A binder to this PDZ domain of human multiple PDZ domain protein faces a mixed surface, where acidic and basic side chains lie among nonpolar residues and exposed backbone. No experiments are involved, so all structures and binding effects here are computational predictions.

Target sequence: TIELQKKPGKGLGLSIVGKRNDTGVFVSDIVKGGIADADGRLMQGDQILMVNGEDVRNATQEAVAALLKCSLGTVTLEVGRIK

Starting antibody Fv: VH: QVQLVQSGAEVKKPGASVKVSCKASGYIFTLHDMHWVRQAPGQGLEWMGRINADDGDTKYAPRLQDRVTMTRDTSTSTVYMELSSLRSEDTAVYYCARLPHLGEAEVYWGQGTTVTVSS VL: DVVMTQSPLSLPVTLGQPASISCKSSQSVVLPDFFTLLNWFQQRPGQSPRRLIYEASNRDSGVPDRFSGSGSGTDFTLKISRVEAEDVGVYYCMQSVQEPPTFGQGTRLEIK

Co-folded model of the target and the binder:
Amino acid sequence: TIELQKKPGKGLGLSIVGKRNDTGVFVSDIVKGGIADADGRLMQGDQILMVNGEDVRNATQEAVAALLKCSLGTVTLEVGRIK
Amino acid sequence: QVQLVQSGAEVKKPGASVKVSCKASGYIFTLHDMHWVRQAPGQGLEWMGRINADDGDTKYAPRLQDRVTMTRDTSTSTVYMELSSLRSEDTAVYYCARLPHLGEAEVYWGQGTTVTVSS
Amino acid sequence: DVVMTQSPLSLPVTLGQPASISCKSSQSVVLPDFFTLLNWFQQRPGQSPRRLIYEASNRDSGVPDRFSGSGSGTDFTLKISRVEAEDVGVYYCMQSVQEPPTFGQGTRLEIK
Repeated sequence: TIELQKKPGKGLGLSIVGKRNDTGVFVSDIVKGGIADADGRLMQGDQILMVNGEDVRNATQEAVAALLKCSLGTVTLEVGRIK
Repeated sequence: QVQLVQSGAEVKKPGASVKVSCKASGYIFTLHDMHWVRQAPGQGLEWMGRINADDGDTKYAPRLQDRVTMTRDTSTSTVYMELSSLRSEDTAVYYCARLPHLGEAEVYWGQGTTVTVSS
Repeated sequence: DVVMTQSPLSLPVTLGQPASISCKSSQSVVLPDFFTLLNWFQQRPGQSPRRLIYEASNRDSGVPDRFSGSGSGTDFTLKISRVEAEDVGVYYCMQSVQEPPTFGQGTRLEIK
């Protein structure tokens, strides 16, 4: 579980991607100097499982992006990582 | 950090083929599509196609579909673009680019590869 | 394909004066969930393009604050509040809401 604090007028500094013909939304880029980068816990390739308690394992990349953009204040992420 | 390094300039005759490489580093290659965009002298940017680096799926511009092939090699993090049946109007600078998809993804362009088609 | 139409195609500007470039799309470039996937790129002579603006109005890292973007739906504008000599080049809008991504024709900015 990772909590990130959005600042007014700023995004979380991360990008996501879904797979063609499959499920799962993954962190594709972490913007250097952004909020997610400064936190340091997220990595490229992490699967986003929950956003503020909402299960997004089967959500589209567009739906997950909208949740991240529309969330205010603390954004709580649960991620999965394959070692 | 992130770099897209393309192969060197090419001079070709009409009817020949050219294959341009683009080696990516500094990020997880399979998480991003790679696009090819060309620019004829004095002209604007023309999207040629893209390849999904993970599964190799491609989409090409309809005007070029019969002549362009894009491939990738995940072991070397390299994308290739091959254009066949070259014509003088194919003279251009060819760029590979990691273009925005969704969110705040950074954008990177290769340095460009000049392909000159002359008789 | 979404057609992106820029105007003007040639823009001579006096140093220190403002410049404004319009980009119009044939279809909305706004996703239902609030994303405006409209980008502005600058290409200086002899160089690869460089992104200036993403999501219509957000400046990319390292872009001076004299550059600003605005607009929604199908009508977008890039403004330079005070043109400097280093701003010479060609400016392109690009949509990425639909594949294929498409570019405007380019606006050549020159110092007169």

Numbering is sequential along each chain. Binder residues are marked VH or VL, and all others belong to the target. Each design derives from the best so far, called the parent sequence, and is compared with it.

Taken alone, glycine in place of VH Glu106 in CDR-H3 is predicted to bind about as tightly as the parent sequence. Both residues hydrogen-bond to Asp29 through their backbone, which suggests that the acidic side chain is dispensable. The replacement is not kept.

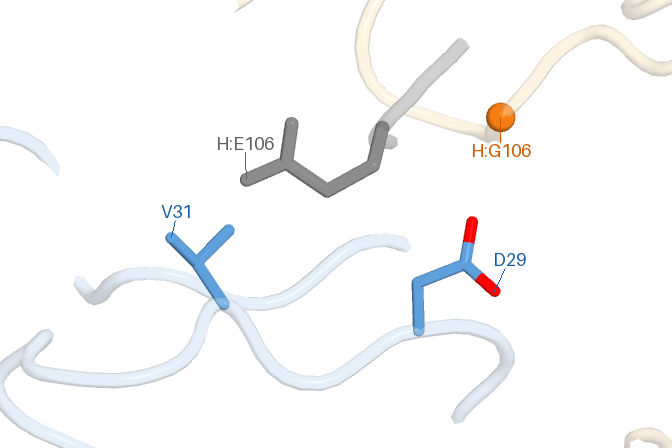
Glycine in place of VH Glu106 is shown near Asp29 and Val31, with the old side chain gray, the new orange and target residues blue. These views use one predicted model apiece and draw its polar contacts as dashes; a bond that most other predictions lack is treated as absent in the text.

The model suggests that aspartate in place of VH Asn52 raises affinity. This CDR-H2 position, previously without a stable contact, now forms a salt bridge to Arg20 in a target loop, as does VL Glu99. Better charge complementarity probably explains the gain, and the aspartate is carried forward.

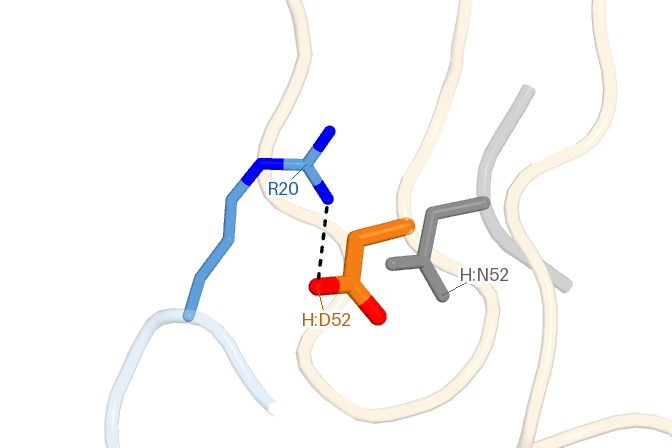
Aspartate in place of VH Asn52 is shown with Arg20.

With leucine in place of VH Tyr27, lysine in place of VH Arg98 and histidine in place of VH Glu106, the modelled binder underperforms the parent sequence, which stands. Leucine, like tyrosine, only grazes Gln44. Histidine hydrogen-bonds to Asp29 and reaches Val31, but lysine loses arginine's salt bridge to Asp29, a plausible cost despite the conserved charge.

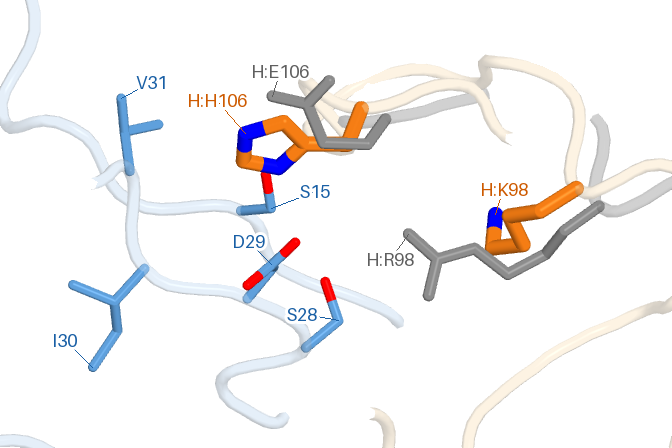
VH His106 and VH Lys98 are shown near Asp29 and Val31.

Taken together, tyrosine in place of VH His101, glycine in place of VH Glu106 and valine in place of VL Phe34 are predicted to tighten binding slightly. Tyrosine lies against Gln61 and Glu62 on the target helix, keeping histidine's hydrogen bond to Glu62 but not to Gln61. Glycine preserves the Asp29 bond, and valine's backbone bonds to Lys69, which phenylalanine hardly reached. All three are retained, with their contributions unresolved.

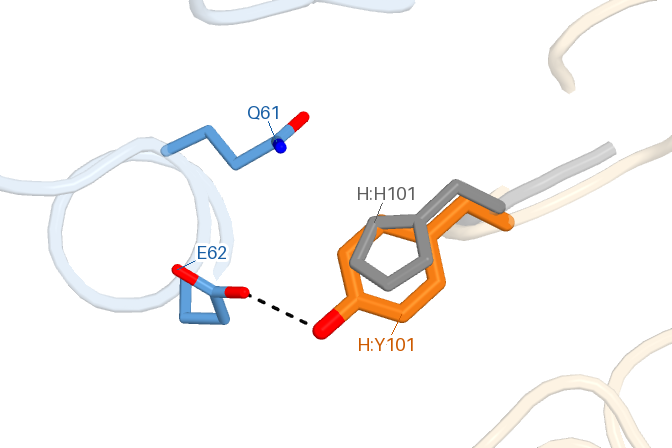
Tyrosine in place of VH His101 is shown with Gln61 and Glu62.

The model suggests that tyrosine in place of VH Leu31, asparagine in place of VH Asp33 and lysine in place of VH Asp52 lower affinity. Tyrosine covers more of the target's strands than leucine, but both aspartates' salt bridges to Arg20 disappear. Losing acids and adding a positive charge near that arginine likely outweighs the extra packing, and the design is set aside.

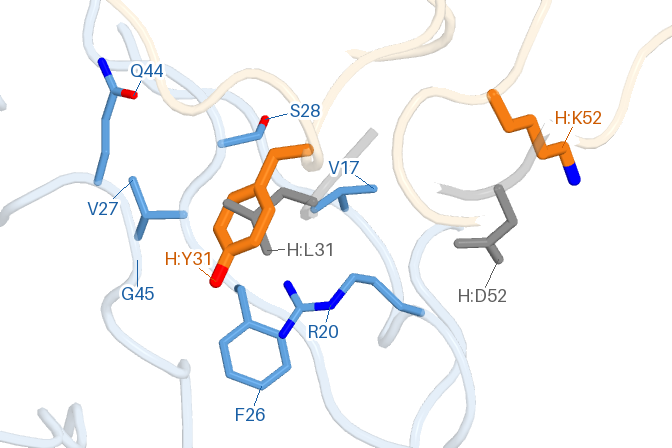
VH Tyr31 and VH Lys52 are shown with Arg20, Phe26 and Ser28.

With glycine in place of VH Ala105, leucine in place of VL Pro32 and aspartate in place of VL Asn58, the design is expected to outbind the parent sequence, and succeeds it. Leucine gives CDR-L1 a contact with Glu62 that proline lacked. Glycine, like alanine, only skims the target, and neither residue at VL 58 engages it consistently. The new packing may help, but no replacement is isolated.

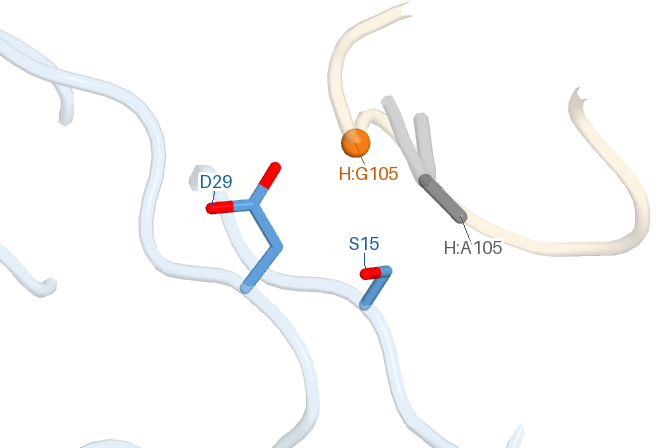
Glycine in place of VH Ala105 is shown near Ser15 and Asp29.

As a set, proline in place of VH Glu104, alanine in place of VL Leu37 and tyrosine in place of VL Pro101 may well leave predicted binding unchanged. Proline trades glutamate's hydrogen bonds to the Leu12 and Gly13 backbone for packing against Gly13, Leu14 and Val31, perhaps an even exchange. Neither VL position makes a lasting contact, and nothing is kept.

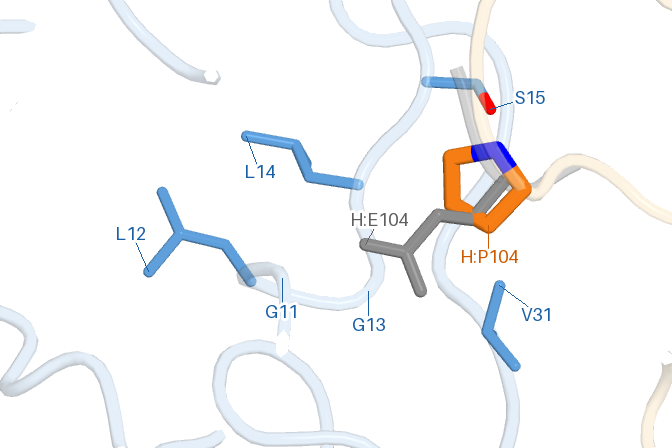
Proline in place of VH Glu104 is shown with Gly13, Leu14 and Val31.

The model suggests that asparagine in place of VH Asp52, phenylalanine in place of VH Tyr101 and proline in place of VH Glu104 leave affinity far lower. Arg20 loses its salt bridges to VH 52 and VH Asp57, and phenylalanine lacks the hydroxyl to bond with Glu62. Since proline is tolerated in the preceding design, these polar losses are the likelier cause. The parent sequence stands.

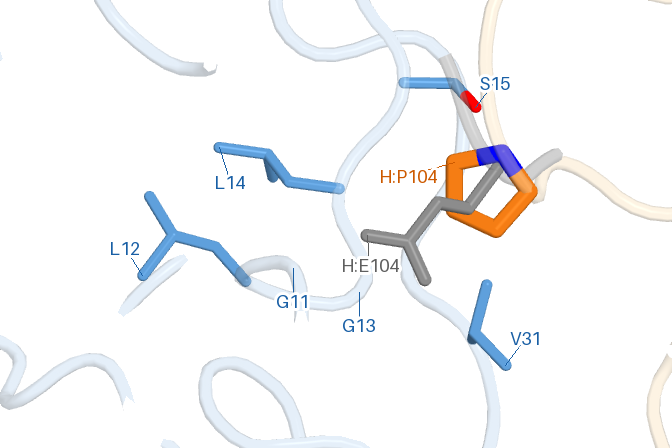
Proline in place of VH Glu104 is shown near Gly11 through Ser15.

With glutamine in place of VH Ile28, tryptophan in place of VH Asp54 and phenylalanine in place of VH Gly103, the design is predicted to underperform the parent sequence and is dropped. Glutamine adds a hydrogen bond to Gln44, and phenylalanine meets Ser15, Ile16 and Ala65 where glycine made little contact. Tryptophan, however, exchanges a salt bridge to Lys19 for packing, and VH Glu104 loses its bond to Gly13. Either loss might offset the added bulk's contacts.

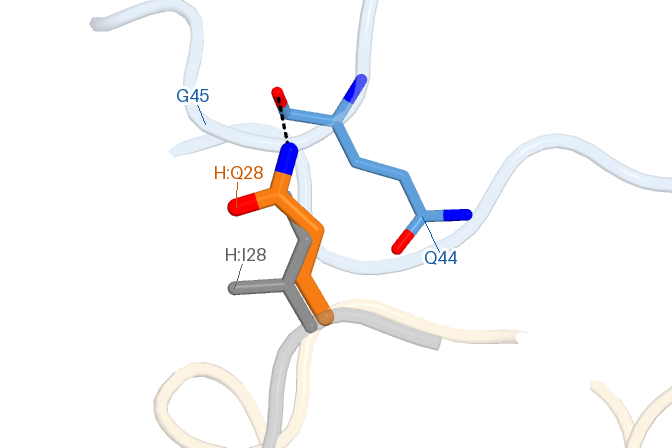
Glutamine in place of VH Ile28 is shown with Gln44 and Gly45.

In combination, tyrosine in place of VH Asp55, asparagine in place of VH Gly106 and serine in place of VL Leu32 give about the same computed binding. Tyrosine rests on Asn21, which aspartate only brushed, and asparagine adds a hydrogen bond to Asp29, while serine gives up leucine's contact with Glu62. These effects may cancel, and none of the replacements is retained.

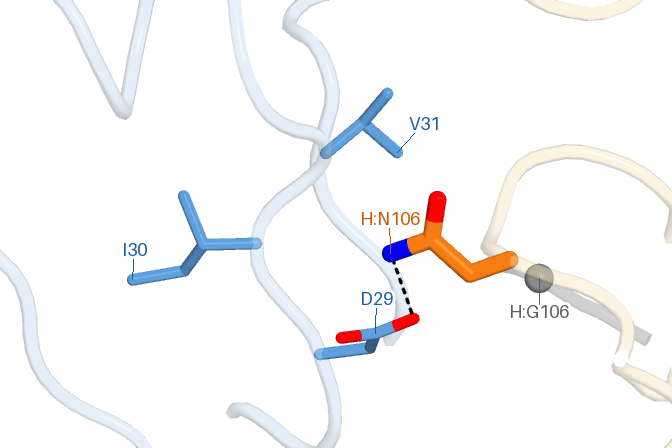
Asparagine in place of VH Gly106 is shown with Asp29, Ile30 and Val31.

The model suggests that proline in place of VH Glu104, alanine in place of VH Val107 and asparagine in place of VL Ser96 leave affinity slightly higher. Proline again exchanges hydrogen bonds for nonpolar packing, while the other positions have no persistent contact before or after. The contacts do not explain why this combination gains, but all three pass into the parent sequence.

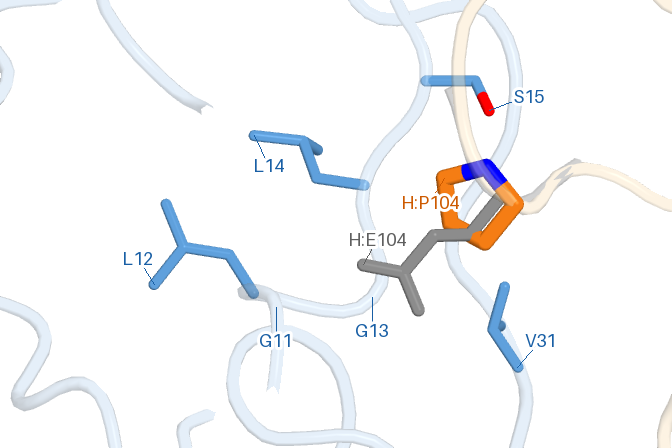
Proline in place of VH Glu104 is shown beside Leu14, Ser15 and Val31.

With glycine in place of VH Ala53, leucine in place of VL Val29 and tyrosine in place of VL Pro101, the modelled binder outbinds the parent sequence, and all three are kept. None of these CDR positions steadily touches the target in either form, so direct contacts offer no explanation. An effect on loop shape is possible.

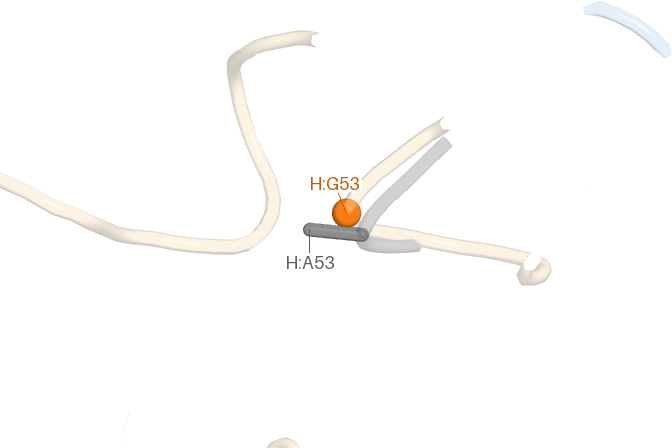
Glycine in place of VH Ala53 is shown with no target residue close enough to draw.

Taken alone, methionine in place of VH Leu102 is expected to bind about as tightly as the parent sequence. It keeps leucine's contacts with Glu62 and Ala65 and adds Gln61, suggesting that this helix face accepts either nonpolar side chain. Leucine stays.

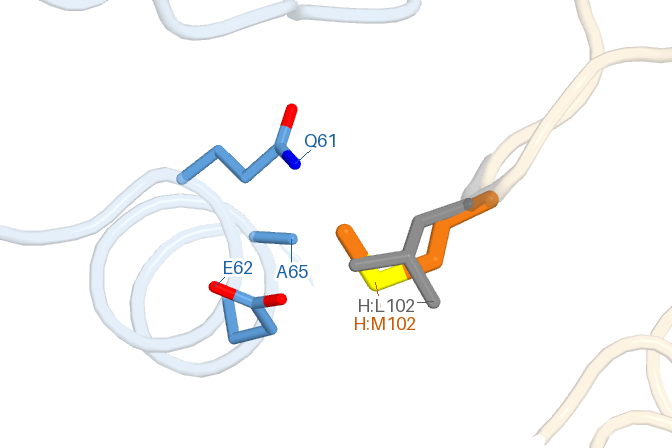
Methionine in place of VH Leu102 is shown with Gln61, Glu62 and Ala65.

The model suggests that serine in place of VH Ile28, leucine in place of VH Pro104 and histidine in place of VH Gly106 reduce affinity greatly. Serine swaps packing against Gln44 for a backbone hydrogen bond. Leucine keeps Ser15 but loses Gly13, Leu14 and Val31, and histidine forfeits the backbone bond to Asp29. The larger residues may together unseat CDR-H3, and the design is discarded.

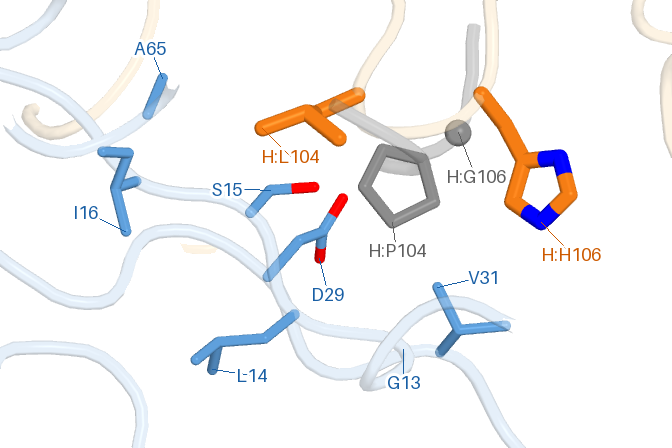
VH Leu104 and VH His106 are shown near Ser15, Asp29 and Val31.

With alanine in place of VH Gly105, the design is predicted to match the parent sequence. The backbone bond to Ser15 persists and alanine packs against Asp29, but VH Gly106 loses its bond to that residue, possibly cancelling any benefit. Glycine remains.

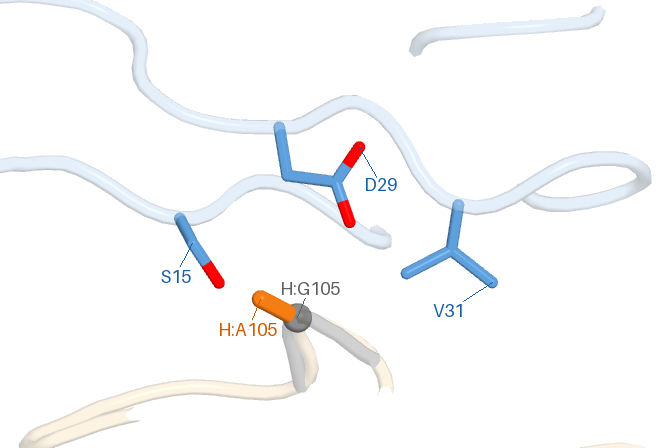
Alanine in place of VH Gly105 is shown with Ser15, Asp29 and Val31.

Taken together, glutamate in place of VL Leu32, isoleucine in place of VL Val34 and alanine in place of VL Asp60 leave computed binding about the same. Glutamate still lies against Glu62 despite their like charges, isoleucine covers Ala66, Lys69 and Cys70 as valine does, and VL 60 stays unengaged. This edge of the interface seems tolerant, and the parent sequence is unchanged.

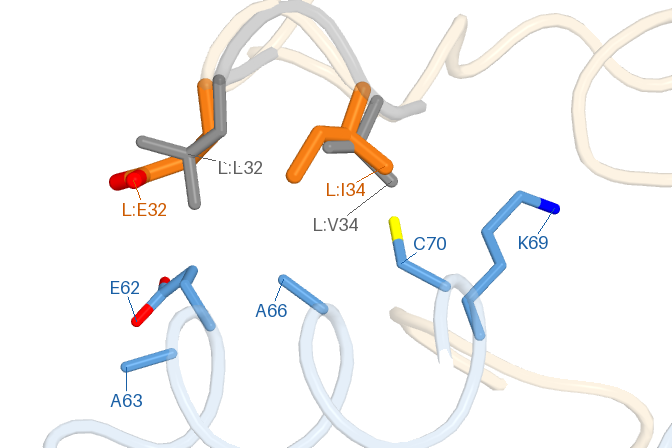
VL Ile34 and VL Glu32 are shown with Glu62, Ala66, Lys69 and Cys70.

The best design overall has a confidently modelled interface and is predicted to bind far better than the starting antibody. It carries VH Asp52, Gly53, Tyr101, Pro104, Gly105, Gly106 and Ala107, together with VL Leu29, Leu32, Val34, Asp58, Asn96 and Tyr101.

Its sequence is: VH: QVQLVQSGAEVKKPGASVKVSCKASGYIFTLHDMHWVRQAPGQGLEWMGRIDGDDGDTKYAPRLQDRVTMTRDTSTSTVYMELSSLRSEDTAVYYCARLPYLGPGGAYWGQGTTVTVSS VL: DVVMTQSPLSLPVTLGQPASISCKSSQSLVLLDVFTLLNWFQQRPGQSPRRLIYEASDRDSGVPDRFSGSGSGTDFTLKISRVEAEDVGVYYCMQNVQEPYTFGQGTRLEIK

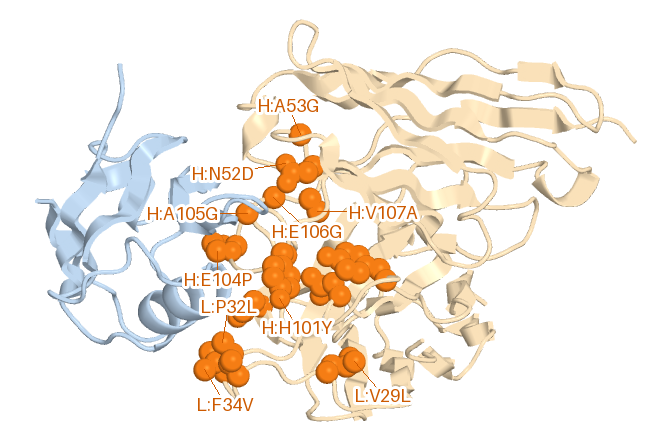
The final complex is shown with the target pale blue, the binder pale orange and side chains that differ from the start as orange spheres.

The predictions favor acidic side chains around target Arg20, supplied by VH Asp33, VH Asp52 and VH Asp57, with VH Asp52 the only gain traced to a single replacement. In the favored complex, VH Arg98 also pairs with Asp29, and VL Glu55 and VL Asp58 pair with Lys69. CDR-H3 is compact, with VH Pro104 packing against Leu14 and Val31 and small residues at VH 105 and VH 106 offering backbone to Ser15 and Asp29. The helix takes a hydrogen-bonding aromatic at VH 101 and nonpolar side chains at VH 102, VL 34 and VL 35, while CDR-H1 covers Ser28 and Gln44. Judging from combined replacements, the predictions disfavor giving up salt bridges for packing, placing lysine at VH 52, and enlarging VH 104 and VH 106 together.